Client: A glutamate juts from an acidic helix of arsenate reductase ArsC, from a Chloroflexota bacterium. How does my antibody Fv meet that patch?

Target: MTAVATAPARILVLCTGNSCRSIMAEALFRELGDGRVVVQSAGSAPAGRINPRTEQVLDEAGIDHGWARSKSMSEFLDRQFDHVITVCDNAAEACPVFPGPAIRTHWSIPDPALATGAEEEQLVVYRSAMADLRGRIADFLARLDG

Starting design: VH: EVQLQESGPSLVKPSQTLSLTCSVTGDLIPLLGWSWIRKFPGNKLEYMGYINVLGKIEYHPSLKSRISITRDTSKNQYYLQLNSVTTEDTATYYCARFSGFYWGQGTSVTVSS VL: DIVLTQSPATLSVTPGDSVSLSCRASQSVGYKLHWYQQKSHESPRLLIKYDDILNSGIPSRFSGSGSGTDFTLSINSVETEDFGMYFCQQSKDKPLTFGGGTKLEIK

Predicted structure:
């Protein structure tokens, strides 16, 4: 006898550019979700492409992102979500606001695209952002189970 | 600095299992993916497969029925097993960080009776 | 599978010449195209990542260009240590694939 499957939670992850943090988050949700979530990401001012350092950090971790593109949140205004997660730094930028009744979560994460210095120093900042997101996503998914 | 070193037999008989170890040294690295790549005589390179930071594994479709990649994070090692080898599996085998941005020295494996 | 076709198969040059090596993909790989050098008895060494980003520690005489399906590795003023094999590699789609290589040799 198979258990009755619950419908996956519908998640929208927002940042400004949809080129770094929210792309990392979408990729991590896809890898860790194991059928429990359906995730999309978007930006309030999309960059139009994914940052190459974001792609490198995902590639280094062996995390698939071939589906990824930078998208406007306007593409999702007619969709319903159970959760809307913003992954932006309120102290340094205007975080997007998405309308509707979804449960809202905010993860304050500095924009790694602002990193300066040598490539290796910049990549450390991108890796740190991804590690932070991984921890938050793991905790989020654990609460869905509970 | 990250360093990768392959170890295992240099000669394996047909139909046997090839087993290789990649030892990773450096202050590292549970957040990275790791791959096995081989170079055939004639300089053809082939990704064999990899294991990602979350333990998820992907194999080249042509090898899927006979390849196994595993890891032991406590020893900071990962492993290749290739079952039922033939002379066509003769190659230099490399361990590599994810897609090949860092490579081990390579180990030459001959499959011969 | 994405097939990468490198040309020419062999390129014979004199040190000081400037050269270009071609890699053509059977379908678009965007900018997820990387270049490696392999000298005799050595492991491959990453030169260029993501089309045109020079890897740390690689001399500036190396550069990458192109996009989509057609990519070029350029070497300005070839030095004696540059002779060897050059491979392109794509990371857009699985399985990850390499080109057949170009041998750069002394004329």
């Amino acid at each position: 006898m198979t258990a009755v499957a619950t419908a996956p939670a519908r998640i929208l992850v927002l940042c400004t550019g949809n080129s770094c943090r929210s792309i990392m988050a979408e990729a991590l949700f896809r890898e860790l979700g194991d059928g429990r979530v359906v995730v999309q990401s978007a930006g309030s001012a999309p960059a139009g492409r994914i940052n190459p350092r974001t792609e490198q950090v995902l590639d280094e971790a062996g995390i698939d992102h071939g589906w990824a593109r930078s998208k406007s949140m306007s593409e999702f205004l007619d969709r319903q979500f159970d959760h809307v997660i913003t992954v932006c730094d309120n102290a340094a930028e205007a975080c997007p606001v998405f309308p509707g009744p979804a449960i809202r979560t905010h993860w304050s994460i500095p924009d790694p695209a602002l990193a300066t210095g040598a490539e290796e120093e910049q990549l450390v900042v991108y890796r740190s952002a991804m590690a932070d997101l991984r921890g938050r996503i793991a905790d989020f998914l654990a609460r869905l189970d509970g | 600095e990250v360093q990768l070193q392959e170890s295992g037999p240099s000669l394996v008989k047909p139909s046997q299992t090839l087993s290789l170890t990649c030892s990773v040294t450096g202050d590292l690295i549970p957040l990275l993916g790791w791959s096995w790549i081989r170079k055939f005589p004639g300089n053809k390179l082939e990704y064999m497969g990899y294991i990602n930071v979350l333990g998820k594994i992907e194999y080249h479709p042509s090898l899927k029925s006979r390849i196994s990649i595993t890891r032991d994070t406590s020893k900071n090692q990962y492993y290749l097993q290739l079952n039922s080898v033939t002379t066509e599996d003769t190659a230099t085998y490399y361990c590599a960080r994810f897609s090949g941005f860092y490579w081990g020295q390579g180990t030459s494996v001959t499959v011969s009776s | 599978d994405i097939v990468l076709t490198q040309s020419p198969a062999t390129l014979s040059v004199t040190p000081g010449d400037s050269v270009s090596l071609s890699c053509r993909a059977s379908q678009s790989v965007g900018y997820k195209l990387h270049w490696y050098q392999q000298k005799s008895h050595e492991s491959p060494r990453l030169l260029i990542k993501y089309d045109d980003i020079l890897n740390s520690g690689i001399p500036s005489r190396f550069s990458g260009s192109g996009s989509g399906t057609d990519f070029t590795l350029s070497i300005n003023s070839v030095e004696t240590e540059d002779f060897g094999m050059y491979f392109c590699q794509q990371s857009k789609d699985k399985p990850l694939t390499f080109g057949g290589g170009t041998k750069l040799e002394i004329k």

Consultant: All structures and binding outcomes here are model predictions, not laboratory measurements. Numbering is sequential along each chain; H: marks heavy, L: light, and target residues have no prefix. That glutamate, E60, forms a salt bridge with H:R97 and a backbone hydrogen bond with H:G33. CDR-H2 covers A61 to I63, while the light chain faces E55, Q56 and D59.

Client: Start with H:L31F. This CDR-H1 leucine has no steady target contact.

Consultant: It scores level with the start, so we keep leucine. The phenylalanine finds no steady partner either.

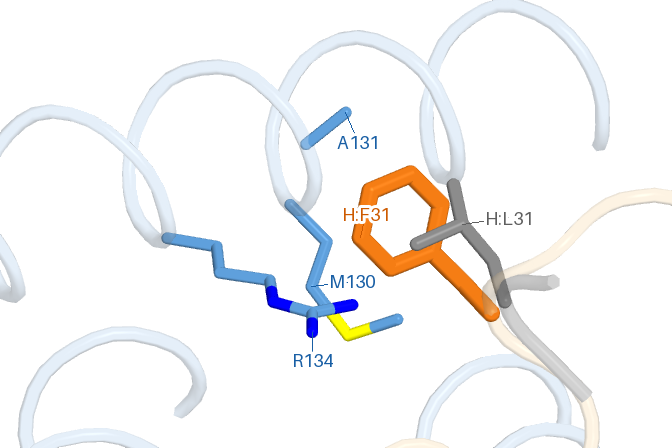
H:L31F near M130, A131 and R134, with the old side chain gray, the new orange and the target blue. Dashes in these pictures mark polar contacts in a single prediction; the discussion ignores those that don't recur across predictions.

Client: And H:S99P, at a CDR-H3 serine also lacking steady contact?

Consultant: That scores above the start and becomes the working design. Proline makes no steady contact itself, though L:Y50 now rests against D59. It may stiffen the loop in a useful shape.

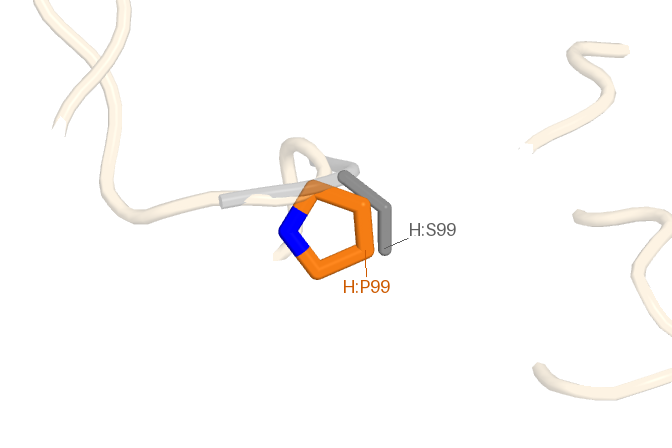
H:S99P, with no target residue close enough to draw.

Client: Next, H:N52V/H:F98K. The asparagine hydrogen-bonds to the G62 backbone; the phenylalanine lies against D59 and G62.

Consultant: The pair is expected to be a weaker binder. Lysine bonds to the D59 backbone, but valine only grazes A61 and G62. The pose shifts and H:V53 loses A61 and I63, suggesting CDR-H2 has lost its footing.

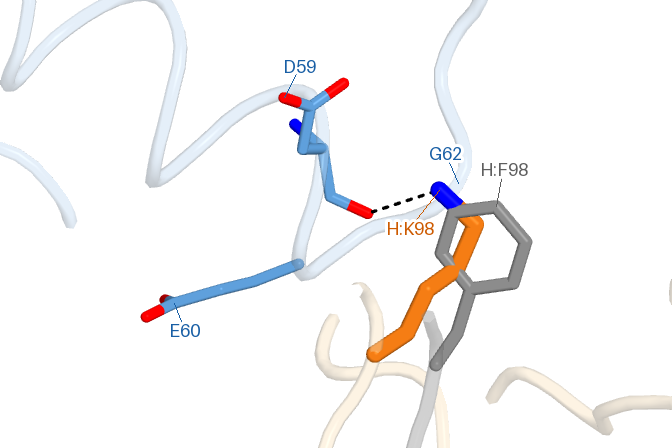
H:F98K beside D59, E60 and G62.

Client: What about H:L54I/H:R97E/L:Y31F/L:Y50W? In order, the originals touch E31, L32 and R134; bridge to E60; bond to E55; and bond to D59.

Consultant: It scores far below the working design, with no reliable placement on the target. A glutamate facing E60 could repel it, but the four substitutions cannot be separated.

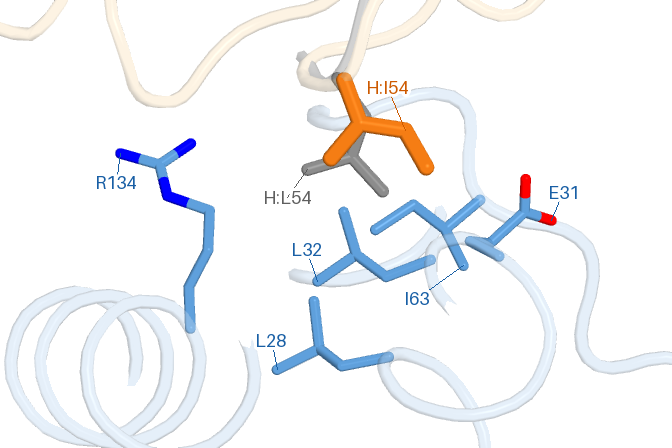
H:L54I among L28, E31, L32, I63 and R134.

Client: Then H:P99S/L:Y31N/L:K32G/L:K92R? Proline has no steady partner, L:Y31 bonds to E55, L:K32 engages E55, D59 and H65, and L:K92 brushes G66.

Consultant: About even, so nothing carries forward. Glycine gives up the lysine's salt bridges, but serine meets D59, asparagine meets R49 and arginine bonds to the G66 backbone. Gains and losses may cancel.

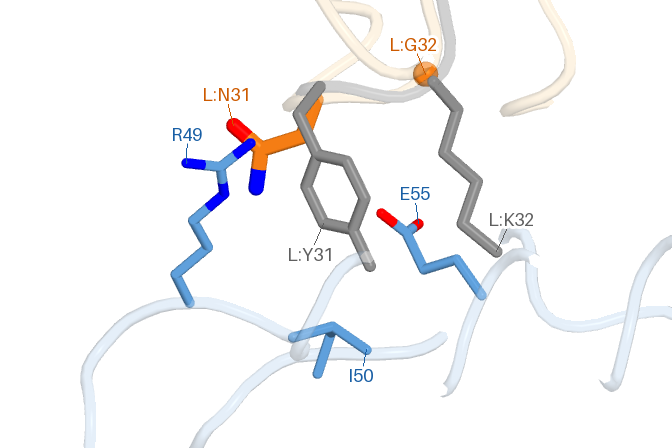
L:K32G/L:Y31N near R49, I50 and E55, with the old binder overlaid on the new pose.

Client: Take L:Y31E alone, replacing the tyrosine bonded to E55.

Consultant: Predicted binding hardly moves, and we leave it. Glutamate puts like charge near E55, so this CDR-L1 position seems tolerant.

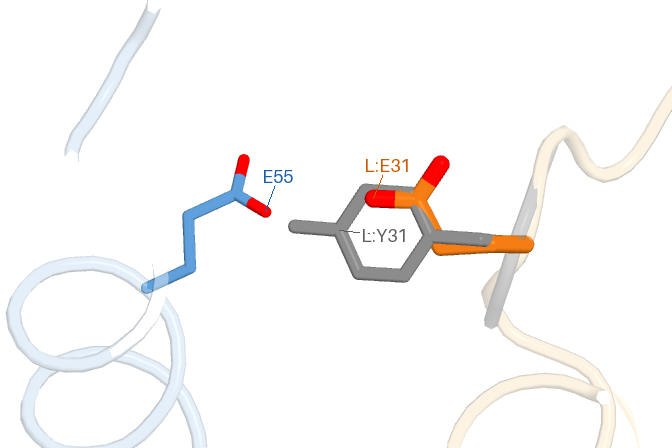
L:Y31E beside E55.

Client: And L:Y50R? This CDR-L2 tyrosine leans on Q56 and D59 and hydrogen-bonds to the latter.

Consultant: Expect a weaker binder. Arginine bridges to E55 and D59, but the H:R97 bridge to E60 and the L:K32 bridge to E55 disappear. The added charge appears to displace existing pairings.

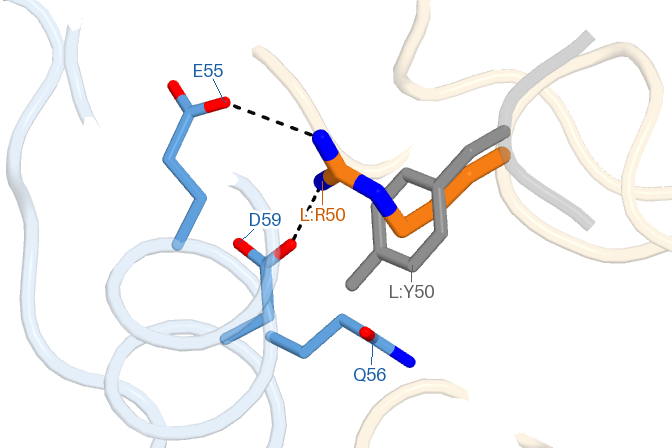
L:Y50R with E55, Q56 and D59.

Client: How about L:Y31N/L:S91N? The tyrosine bonds to E55; the CDR-L3 serine has no steady contact.

Consultant: This scores above the working design and replaces it. L:N31 lets go of E55, while L:N91 hydrogen-bonds to D59. A neutral donor plausibly suits that carboxylate, though neither substitution appears alone.

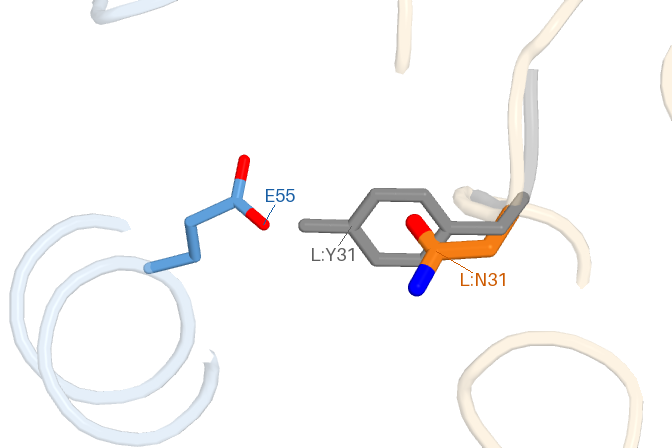
L:Y31N near E55.

Client: Next is H:G33I/H:Y50L. The glycine's backbone bonds to E60's, and the tyrosine covers G62.

Consultant: The pair scores below the working design. Isoleucine presses against E60 and A61 without the backbone bond, and leucine scarcely reaches G62. Such a close approach probably leaves little room for a branched side chain.

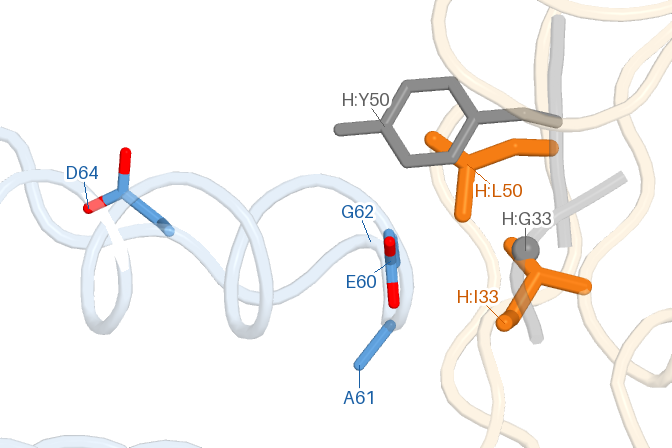
H:G33I/H:Y50L beside E60, A61, G62 and D64.

Client: What does H:L32F do, where leucine rests on E60?

Consultant: It is expected to be a stronger binder, and we keep it. Phenylalanine spans E60 and R127, although H:Y50 eases off G62. The broader ring likely covers more surface and may interact favorably with arginine's positive charge.

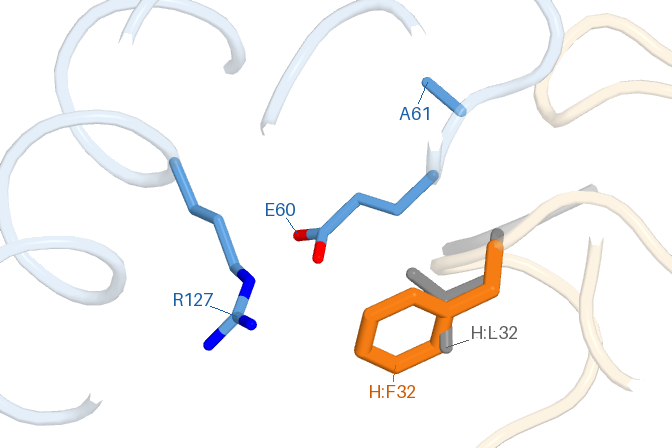
H:L32F with E60, A61 and R127.

Client: And H:N52F, at the asparagine bonded to the G62 backbone?

Consultant: That scores below the working design. The ring touches G62 but cannot supply the hydrogen bond, and H:V53 loses I63. As with valine earlier, the missing amide is a likely cause.

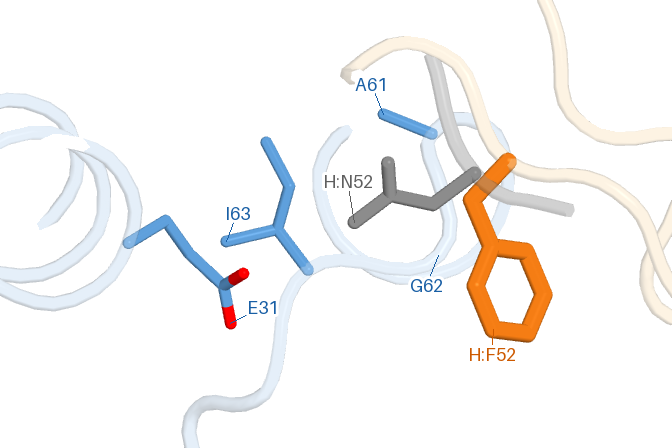
H:N52F near E31, A61, G62 and I63.

Client: Consider H:K56R. The lysine bonds to E31's backbone and pairs with its charge.

Consultant: It scores about the same, so lysine stays. Arginine keeps the backbone bond and bridges to D34 instead, apparently an even trade.

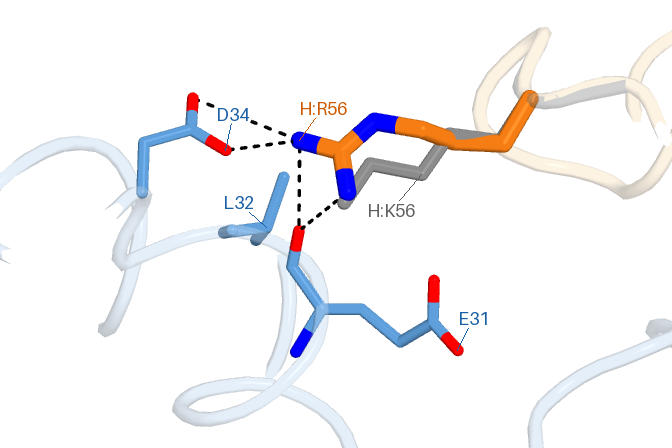
H:K56R with E31, L32 and D34.

Client: Now H:F32Y/H:Y50R/H:N52D/L:Y50I. The originals respectively span E60 and R127, skim G62 and D64, bond to G62, and bond to D59.

Consultant: A much weaker binder is expected, and no trustworthy arrangement emerges. Aspartate and isoleucine both remove hydrogen-bond donors, which may matter, but no single cause is established.

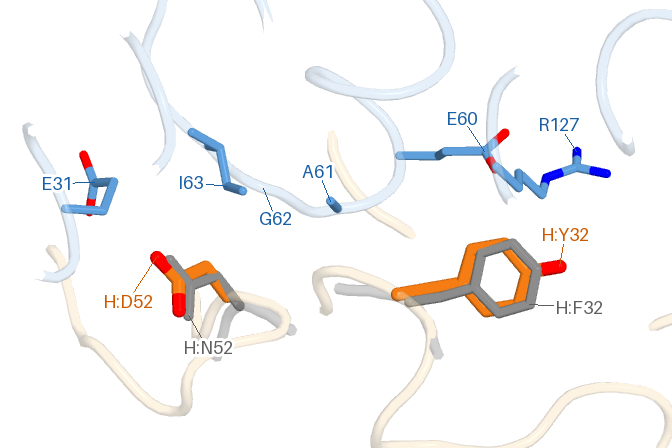
H:N52D/H:F32Y near E31, E60, A61, G62, I63 and R127.

Client: What of H:F32E/H:Y50W? Phenylalanine spans E60 and R127; tyrosine lightly touches G62 and D64.

Consultant: Together they score below the working design. Glutamate bridges to R127 but sits near E60's like charge, and tryptophan finds no steady contact. Repulsion and lost packing may outweigh the bridge.

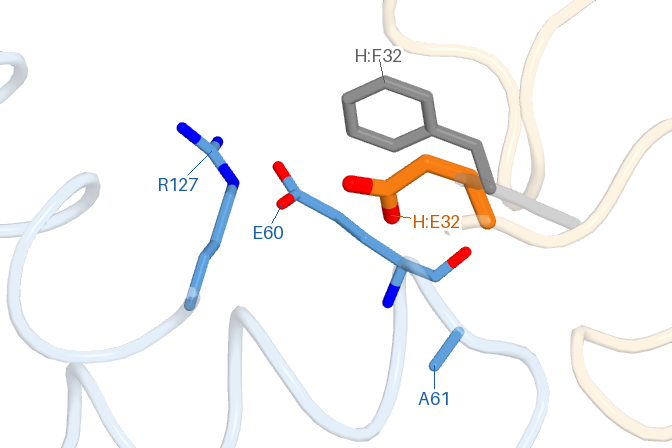
H:F32E with E60, A61 and R127.

Client: And H:V53I/H:E58Y/H:F98M/L:I53T? H:V53 nestles against A61 and I63 with a backbone bond to A61, H:E58 has no steady partner, H:F98 meets D59 and G62, and L:I53 grazes Q56.

Consultant: This is expected to be a stronger binder and becomes the working design. H:I53 keeps valine's contacts and adds a backbone hydrogen bond with R134. H:M98 settles against E60 and H:P99 against D59, while H:Y58 and L:T53 make no steady contact. A snugger fit is plausible, but credit belongs to the set.

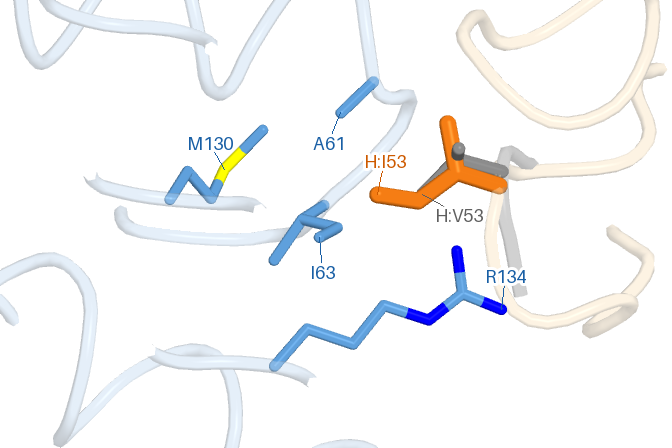
H:V53I among A61, I63, M130 and R134.

Client: How does H:Y50K/H:L54F/H:P99R/H:F101Y fare? Those positions touch G62; E31, L32 and R134; D59; and, faintly, Q56.

Consultant: It scores below the working design. Lysine bridges to D64, phenylalanine adds L28 and I63, and arginine and tyrosine both engage D59, while H:I53 loses its R134 bond. These mostly richer contacts do not explain the drop.

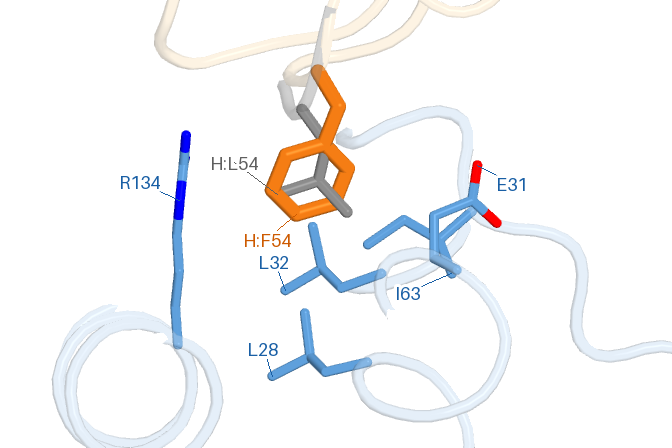
H:L54F among L28, E31, L32, I63 and R134.

Client: And H:I53M/L:Y50N? Isoleucine contacts A61, I63 and R134; tyrosine contacts Q56 and D59.

Consultant: The prediction is essentially unchanged, so neither is adopted. Methionine keeps A61 and reaches M130, while asparagine has no steady contact. H:L54 picks up I63 and L:K32 leans on D59, perhaps compensating.

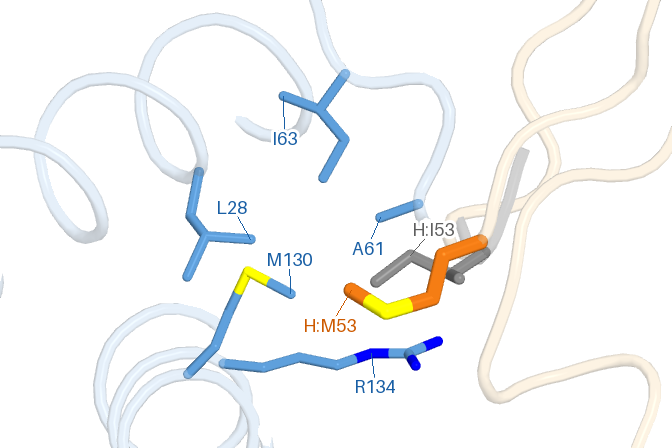
H:I53M near L28, A61, I63, M130 and R134.

Client: Which design comes out best?

Consultant: The one carrying H:L32F/H:V53I/H:E58Y/H:F98M/H:S99P/L:Y31N/L:S91N/L:I53T. It is expected to be a far stronger binder than the start, with a confidently modelled interface.

Final design: VH: EVQLQESGPSLVKPSQTLSLTCSVTGDLIPLFGWSWIRKFPGNKLEYMGYINILGKIYYHPSLKSRISITRDTSKNQYYLQLNSVTTEDTATYYCARMPGFYWGQGTSVTVSS VL: DIVLTQSPATLSVTPGDSVSLSCRASQSVGNKLHWYQQKSHESPRLLIKYDDTLNSGIPSRFSGSGSGTDFTLSINSVETEDFGMYFCQQNKDKPLTFGGGTKLEIK

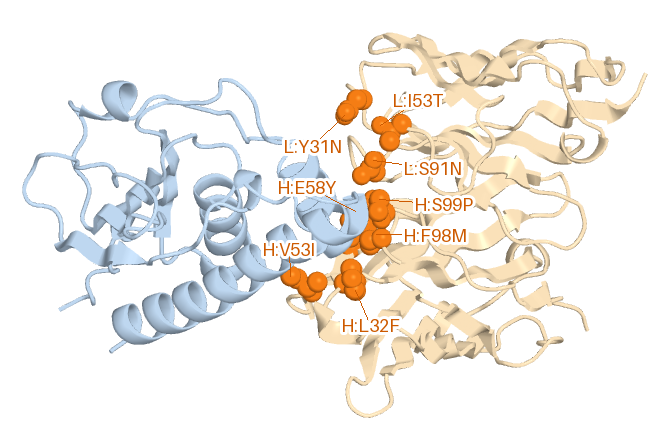
The final complex, target pale blue and binder pale orange, with changed side chains as orange spheres.

Client: So what does this target want?

Consultant: The predictions favor a close fit from D59 to I63. Around E60, that means aromatic H:F32 reaching R127, tiny H:G33 and positive H:R97, with proline at H:99 nearby. Along A61 to I63, they favor the amide of H:N52 and aliphatic side chains at H:53 and H:54. On the light chain, L:N91 and L:Y50 donate hydrogen bonds to D59 and L:K32 pairs with E55 and D59, though the last two can be replaced in some combinations.

They discourage hydrophobic replacements for H:N52 and, less certainly because those substitutions come in groups, bulk at H:33 or acids facing E60. Avoid adding positive charge merely because the patch is acidic: several designs gain salt bridges yet are predicted to bind more weakly.